# An antibody Fv meets a Panacea domain

Our target is the antitoxin SocA-like Panacea domain-containing protein from Eubacteriales.

Here is its sequence: MEKDFEKSLNPHLQKAIDDYVQGEKDSVSYLDCLWGEVYGSINSDLWSGCLTAEQADYLRKKYLYAQEQEPKMDMKL

And here is the antibody Fv we start from: VH: EVQLVESGGGLVQPKGSLKLSCAASGFTFSSYWMNWVRQAPGKGLEWVARILRKRNSYVTYYADSVKDRFTISRDDSQSMLYLQMNNLKTEDTAMYYCVRFGFLYWGQGTSVTVSS VL: DIQMTQSPASLSASVGETVTITCRASGNIKVSVAWFQQKQGKSPQLLVYNTNILMDGVPSRFSGSGSGTQYSLKINSLQPEDFGSYYCQHIEGEPRTFGGGTKLEIK

Modelled complex:
């Protein structure tokens, strides 16, 4: 599920996320580098004011910090 | 909070075997690639092994120094990472760290001494 | 496999000085470098990722740079808490090799 602000991310951040997500699926040997690019791009856009602190935290939790499996999430979804 | 707690280290004779464990908590363990890194006393860091997650068919990688002697494995249902070490050598003497993908989170390490 | 040659092996400096630690990759390939600090008796801590991305909570006096086969960690205005060992790591592929380390001692 994508939040509305994710539909208009800066192109460099969107590419970093897409490359990381696809690279993990493909078992690429350089995934650590792709993770770093997402991390750095989120921080850069936060510092430049393109993201709010809440938006940056959301992206980090979604893509970088393997979100806690939501303990109360219904498995029938 | 993310925690990685290693155990199973100890004193073992050359050509012996030992199995290290790492208990993970505070994150979704099954979603992460995992590593072992070691450090010989007074020496630098040496990456030892990596295991991918289920969607990557649990593929494993090893440093040449341990290939065919060490086996990395995981139990996602118990959030455990393992390192089976066979045919141990004195040069395997080190602190062994459990390390999550991204290398941001490290355990405290478990000490292995290989000595006759 | 890519080897990481780190220098110097040891370094003594005074509080307030600026120091630079270097790593050279053995191959002329796309090499991304991470830097770690290890204080005596502690696990290593990640400082810098992908050559120049400073991790959250790391003081701005740390900076990374480099390209090609040459990479550096710079520490401006050294503080007493900066002593310890520093390691570079190649993170682009397997094996994930570390440099030999630099022991930084404060005079």
């Amino acid at each position: 599920m994508e939040k509305d602000f994710e539909k208009s991310l800066n192109p460099h951040l969107q590419k970093a996320i897409d490359d990381y997500v696809q690279g993990e699926k493909d078992s690429v040997s350089y995934l650590d580098c792709l993770w770093g690019e997402v991390y750095g791009s989120i921080n850069s856009d936060l510092w430049s004011g393109c993201l709010t602190a809440e938006q940056a935290d959301y992206l980090r939790k979604k893509y970088l910090y393997a979100q806690e499996q939501e303990p109360k999430m219904d498995m029938k979804l | 909070e993310v925690q990685l707690v290693e155990s199973g280290g100890g004193l073992v004779q050359p050509k012996g075997s030992l199995k290290l464990s790492c208990a993970a908590s505070g994150f979704t363990f099954s979603s992460y690639w995992m590593n072992w890194v070691r450090q010989a006393p007074g020496k630098g860091l040496e990456w030892v092994a990596r295991i991918l997650r289920k969607r990557n068919s649990y593929v494993t990688y090893y440093a040449d120094s341990v290939k065919d002697r060490f086996t990395i494995s995981r139990d996602d249902s118990q959030s455990m990472l393992y390192l089976q070490m066979n045919n141990l050598k004195t040069e395997d003497t080190a602190m062994y760290y459990c390390v999550r993908f991204g290398f941001l989170y490290w355990g405290q390490g478990t000490s292995v001494t290989v000595s006759s | 496999d890519i080897q990481m040659t780190q220098s110097p092996a040891s370094l003594s400096a005074s509080v307030g000085e600026t120091v630079t630690i270097t790593c050279r990759a053995s191959g002329n390939i796309k090499v991304s470098v991470a830097w770690f600090q290890q204080k005596q008796g502690k696990s290593p801590q990640l400082l810098v990722y992908n050559t120049n991305i400073l991790m959250d909570g790391v003081p701005s006096r740390f900076s990374g740079s480099g390209s090609g086969t040459q990479y550096s960690l710079k520490i401006n205005s050294l503080q007493p808490e900066d002593f310890g060992s520093y390691y570079c790591q190649h993170i682009e592929g397997e094996p994930r090799t570390f440099g030999g380390g630099t022991k930084l001692e404060i005079k």

Every structure and effect you will hear about is a model's prediction, and none has been checked by experiment.

## CDR-L3 and CDR-H2 at the Ser27–Ser29 loop

Our first candidate is L:G93T, in CDR-L3. (H: and L: mark the antibody's heavy and light chains, each numbered sequentially; target residues have no prefix.) The mutation is predicted to leave binding about the same. Glycine only grazes Ser29, and so does threonine. Next door, L:Glu92 trades its contact with Cys33 for a backbone hydrogen bond to Ser29, while H:Thr28 gains one to the Glu68 backbone. The starting design remains the current lead.

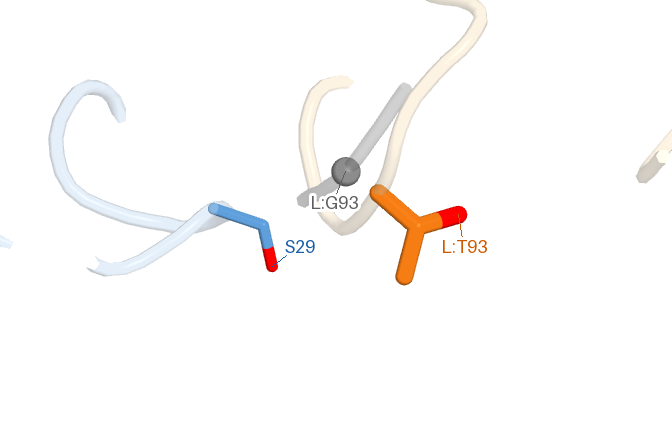
L:G93T beside Ser29, with the old side chain in gray, the new one in orange and target residues in blue. In every panel, a dashed line is a polar contact in that particular model; a bond that most other predictions lack is treated as absent in the text.

Next comes H:N56Y, in CDR-H2, which is predicted to diminish binding sharply. The asparagine hydrogen-bonds to Ser27 and to the backbone of Glu24. With tyrosine, the model cannot place the antibody reliably. A bulky ring is probably a poor substitute for a compact amide here.

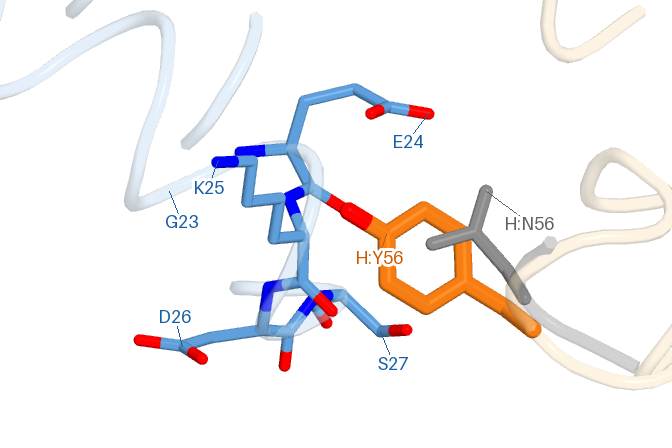
H:N56Y laid onto the earlier design's pose, with target residues Gly23 through Ser27.

In the same loop, H:L52M is predicted to diminish binding. Leucine just brushes Ser27, and the methionine candidate has no dependable binding geometry. So light a contact does not explain the loss, but we keep leucine.

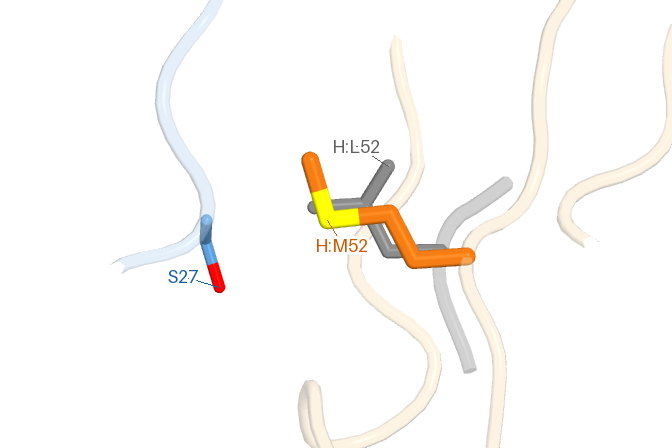
H:L52M beside the target's Ser27.

## CDR-H1 and CDR-H3 near Glu68 and Asp32

Now take H:F27Y, in CDR-H1. Predicted binding hardly moves. Phenylalanine is only just within reach of Glu68, and tyrosine makes no lasting contact with the target. The added hydroxyl seems to find no partner there, and the current lead stands.

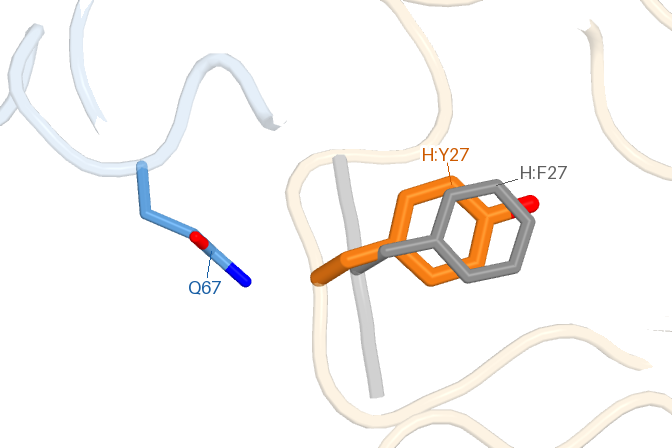
H:F27Y shown with the target's Gln67.

In CDR-H3, H:G102A is predicted to boost binding. Glycine has only a glancing contact with Asp32, whereas alanine rests against Trp35. Elsewhere, H:Tyr32 loses its hydrogen bond to the Tyr65 backbone. A methyl group suits the nonpolar surface of a tryptophan, and replacing glycine may also steady the loop. This candidate becomes the current lead.

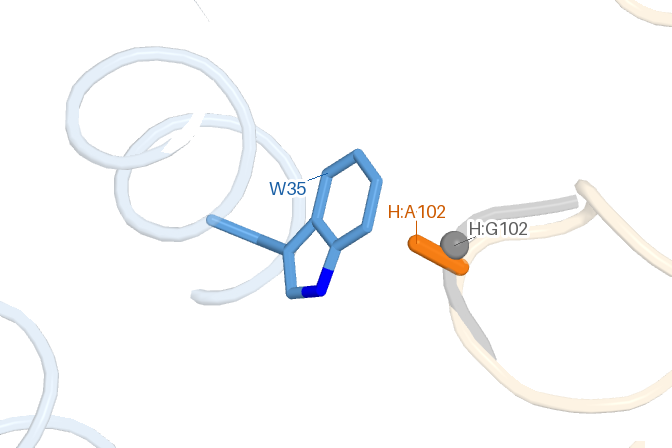
H:G102A beside the target's Trp35.

One residue along, H:F103L is predicted to diminish binding. Phenylalanine skims Asp32, while leucine has no consistent target contact. H:Tyr32 regains its bond to the Tyr65 backbone, but L:Asn50 loses its hydrogen bond to Glu37. Perhaps the ring helps position neighboring loops. Phenylalanine stays.

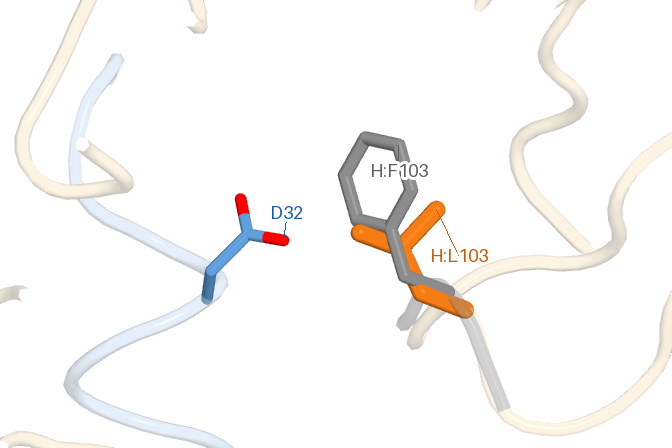
H:F103L shown with the target's Asp32.

## Both chains around Asp32

What about L:I91Y, in CDR-L3? It is predicted to diminish binding greatly. Isoleucine lies against Asp32 and Cys33, and with tyrosine no trustworthy arrangement of the complex emerges. The likely reading is that there is too little room for the longer ring against this helix, so isoleucine remains.

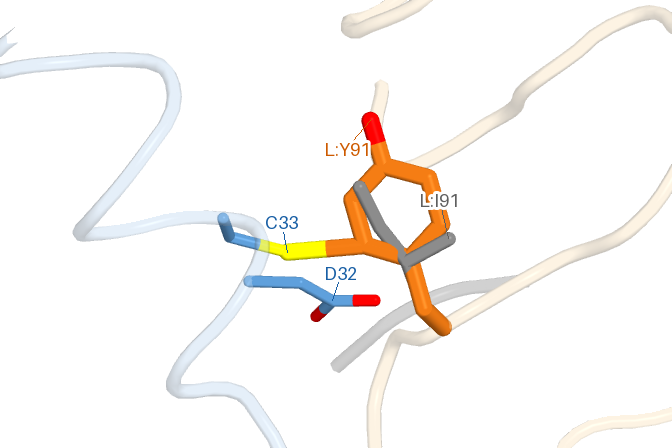
L:I91Y with the target's Asp32 and Cys33.

Across in CDR-H2, H:R50S is predicted to diminish binding severely. Arginine forms a salt bridge with Asp32, and the serine candidate cannot be positioned with confidence. Short and neutral, serine cannot supply that charge pairing, which plausibly accounts for the loss. We keep arginine.

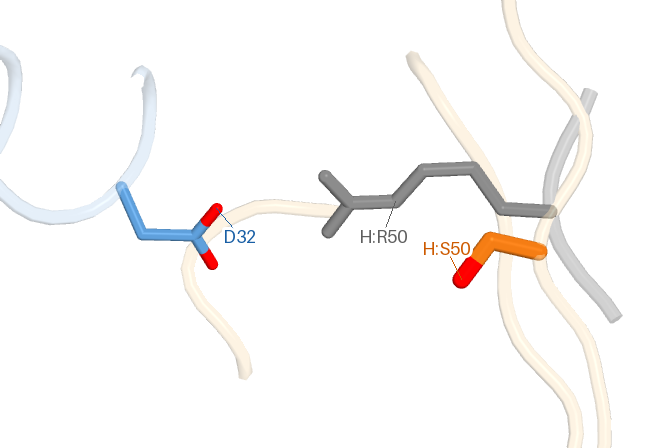
H:R50S with the target's Asp32.

## CDR-H2 along Glu24–Ser27

We revisit H:Asn56 with H:N56G, and this is predicted to diminish binding steeply. Glycine lacks the amide that bonds to Ser27 and the Glu24 backbone, and the modelled complex becomes uncertain. Crowding alone therefore cannot explain this position, since removing the side chain is costly too. The current lead is unchanged.

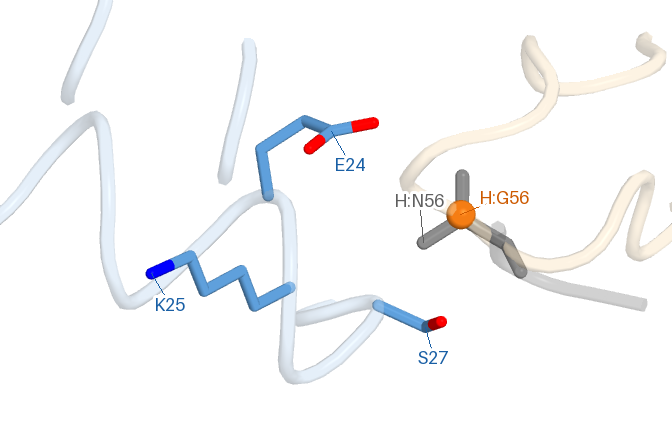
H:N56G laid onto the earlier design's pose, with the target's Glu24, Lys25 and Ser27.

The next candidate, H:L52F, is predicted to diminish binding strongly. Leucine's contact with Ser27 is marginal, yet phenylalanine leaves the antibody's placement unresolved. Together with methionine, this suggests that leucine's shape matters beyond its hydrophobicity, though the contacts cannot tell us why. Leucine stays.

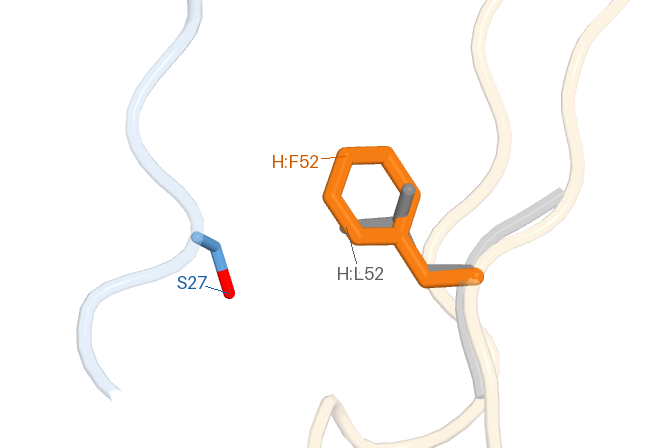
H:L52F laid onto the earlier design's pose, with the target's Ser27.

Then we have H:N56F, predicted to diminish binding by a wide margin. A phenyl ring cannot reproduce the hydrogen bonds to Glu24 and Ser27, and no reliable complex results. Tyrosine, glycine and phenylalanine all point to a need for asparagine's small, polar side chain, which we retain.

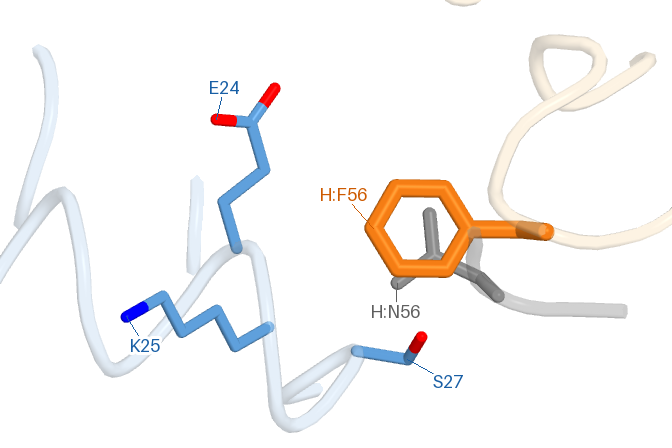
H:N56F with the target's Glu24, Lys25 and Ser27.

## CDR-L3 and CDR-H1 around Ser29 and Leu31

Back in CDR-L3, L:E94Y is predicted to boost binding. Glutamate has no persistent contact with the target, but tyrosine settles against Ser29, although H:Trp33 loses a hydrogen bond to Glu24. The ring probably adds useful surface, and removing a negative charge may also help against this acidic site. This becomes the current lead, with H:G102A carried along.

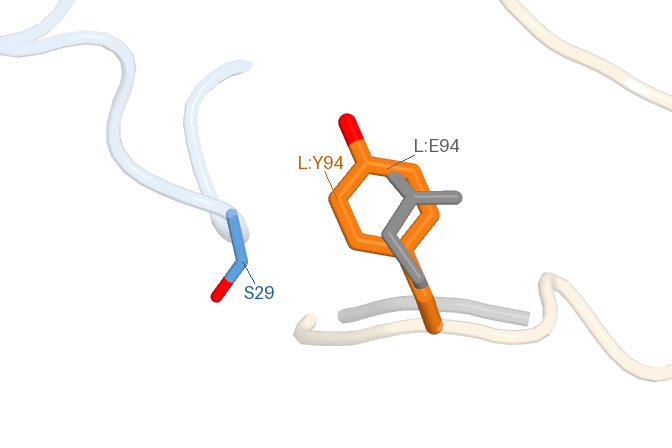
L:E94Y beside the target's Ser29.

With H:W33Y, in CDR-H1, predicted binding is essentially unchanged. Tryptophan spreads across Glu24, Ser27 and Leu31. Tyrosine keeps only Leu31, while H:Asn56 gains a hydrogen bond to Glu24. That bond may compensate, or Leu31 may be the contact that matters most. With no clear gain, tryptophan stays.

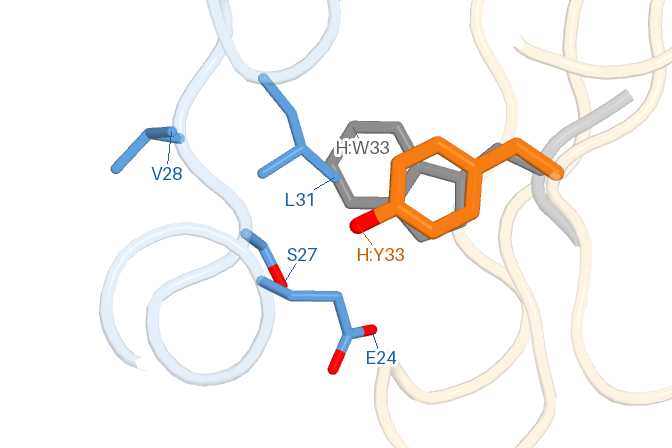
H:W33Y with the target's Glu24, Ser27, Val28 and Leu31.

## The heavy chain at Tyr65 and Ala66

Turn now to H:R100S, in CDR-H3. It is predicted to diminish binding. Arginine only grazes Tyr65, and serine holds no stable contact with the target. That difference explains little, though the positive charge might suit the acidic surface. We stay with arginine.

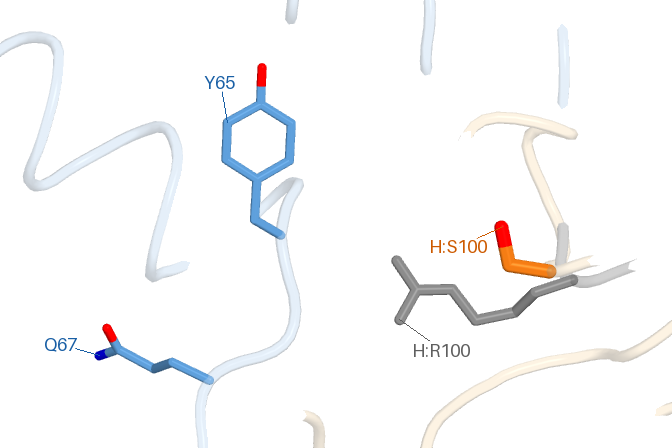
H:R100S with the target's Tyr65 and Gln67.

In CDR-H1, the mutation H:Y32L is predicted to boost binding. Tyrosine lies against Tyr65 and Ala66 and hydrogen-bonds to the Ala66 backbone, while leucine simply touches Ala66. But look at the neighbors: H:Thr28 now nestles against Ala66, and H:Arg100 hydrogen-bonds to the Tyr65 backbone. Farther away, L:Glu92 loses a backbone hydrogen bond to Ser29. The smaller side chain may let the surrounding residues fit more closely. This candidate takes over as the current lead.

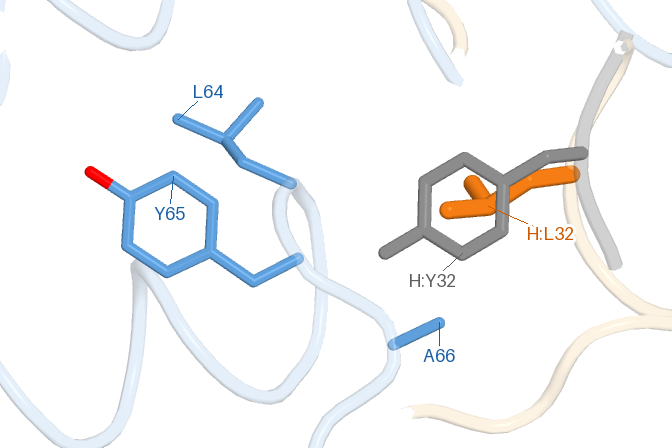
H:Y32L with the target's Leu64, Tyr65 and Ala66.

## Charged and aromatic side chains facing Asp32

Consider H:R50K, in CDR-H2. It is predicted to diminish binding sharply. Lysine still forms the salt bridge with Asp32, so the contacts do not account for the drop. Set beside the serine result, it suggests that charge is not enough, and that arginine's reach or flat guanidinium group matters. Arginine remains.

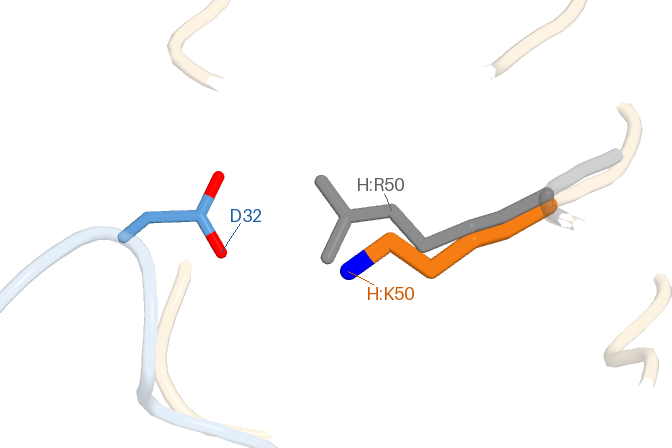
H:R50K with the target's Asp32.

In CDR-H3, H:F101Y is predicted to diminish binding. Both rings sit among Tyr20, Leu31, Asp32 and Trp35, and tyrosine adds hydrogen bonds to the backbones of Leu31 and Asp32. Others appear from H:Trp33 to Glu24 and from H:Arg100 to Gln67. Why the loss, then? Possibly, burying a hydroxyl in this largely nonpolar pocket costs more than the new bonds repay. We keep phenylalanine.

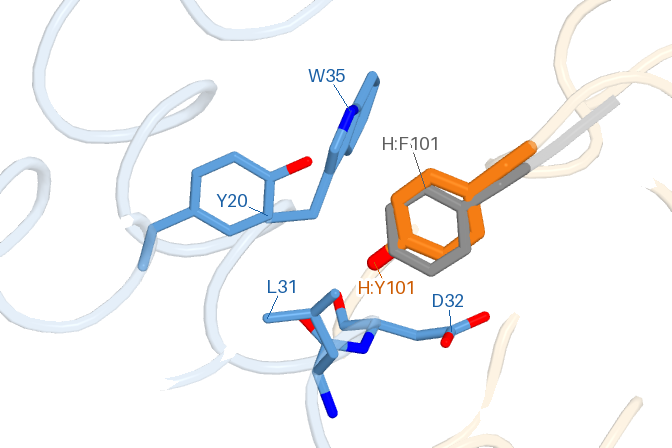
H:F101Y with the target's Tyr20, Leu31, Asp32 and Trp35.

Over in CDR-L3, L:R96T is predicted to diminish binding. Arginine makes a salt bridge with Asp32 and a hydrogen bond to the Ser29 backbone, and threonine maintains neither. H:Thr28 also loses its hold on Ala66, while H:Trp33 and H:Asn56 gain hydrogen bonds to Glu24. Those gains apparently cannot cover the losses, and the current lead stands.

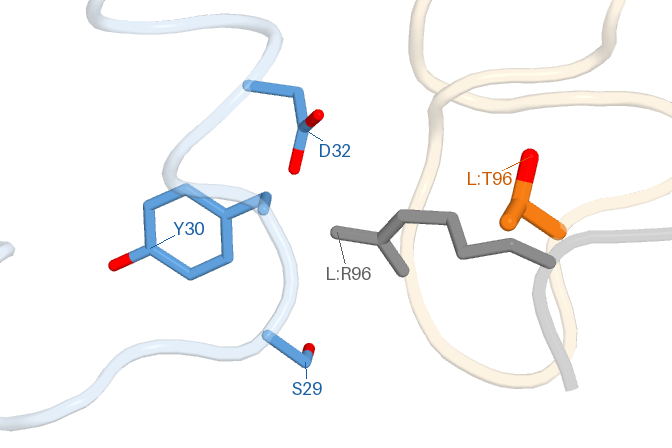
L:R96T with the target's Ser29, Tyr30 and Asp32.

## The interface as a whole

Our best design carries H:G102A, L:E94Y and H:Y32L. Together they are predicted to boost binding greatly over the start, and the interface is modelled with confidence.

Here is its sequence: VH: EVQLVESGGGLVQPKGSLKLSCAASGFTFSSLWMNWVRQAPGKGLEWVARILRKRNSYVTYYADSVKDRFTISRDDSQSMLYLQMNNLKTEDTAMYYCVRFAFLYWGQGTSVTVSS VL: DIQMTQSPASLSASVGETVTITCRASGNIKVSVAWFQQKQGKSPQLLVYNTNILMDGVPSRFSGSGSGTQYSLKINSLQPEDFGSYYCQHIEGYPRTFGGGTKLEIK

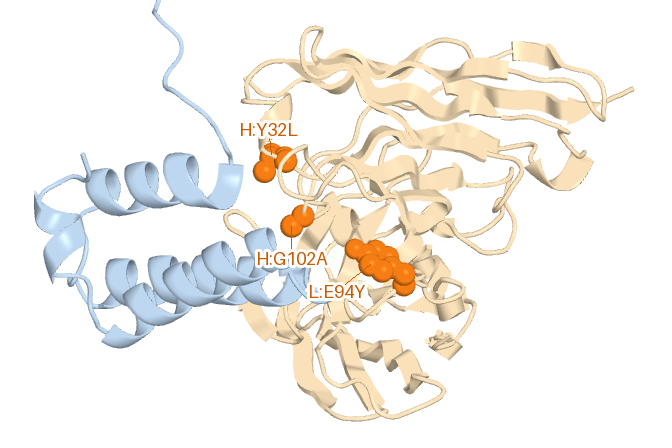
The whole final complex, with the target in pale blue, the antibody in pale orange and the side chains that differ from the start as orange spheres.

So what does this target want? At Asp32, the predictions favor arginine from both chains, H:Arg50 and L:Arg96. Around it they favor well-fitted nonpolar side chains: H:Phe101 among Tyr20, Leu31 and Trp35, H:Ala102 on Trp35, and L:Ile91 against Cys33.

Along Glu24 to Ser29, they favor the compact amide of H:Asn56 and the ring of L:Tyr94, while H:Trp33 can also be tyrosine. At Tyr65 and Ala66, they prefer H:Leu32 to tyrosine, with H:Arg100 alongside. The salt bridges from H:Arg53 and H:Arg55 to Glu24 persist, as do contacts from in and around CDR-L2 to the Trp35 helix, but no candidate tests their importance.

The predictions argue against replacing the arginines at Asp32, even with lysine in the case of H:Arg50, and against giving up H:Asn56 or H:Arg100. They also disfavor large rings in place of H:Leu52 or L:Ile91, and a hydroxyl on H:Phe101, despite its extra hydrogen bonds. And they favor keeping H:Leu52 and H:Phe103, however little those residues touch the target.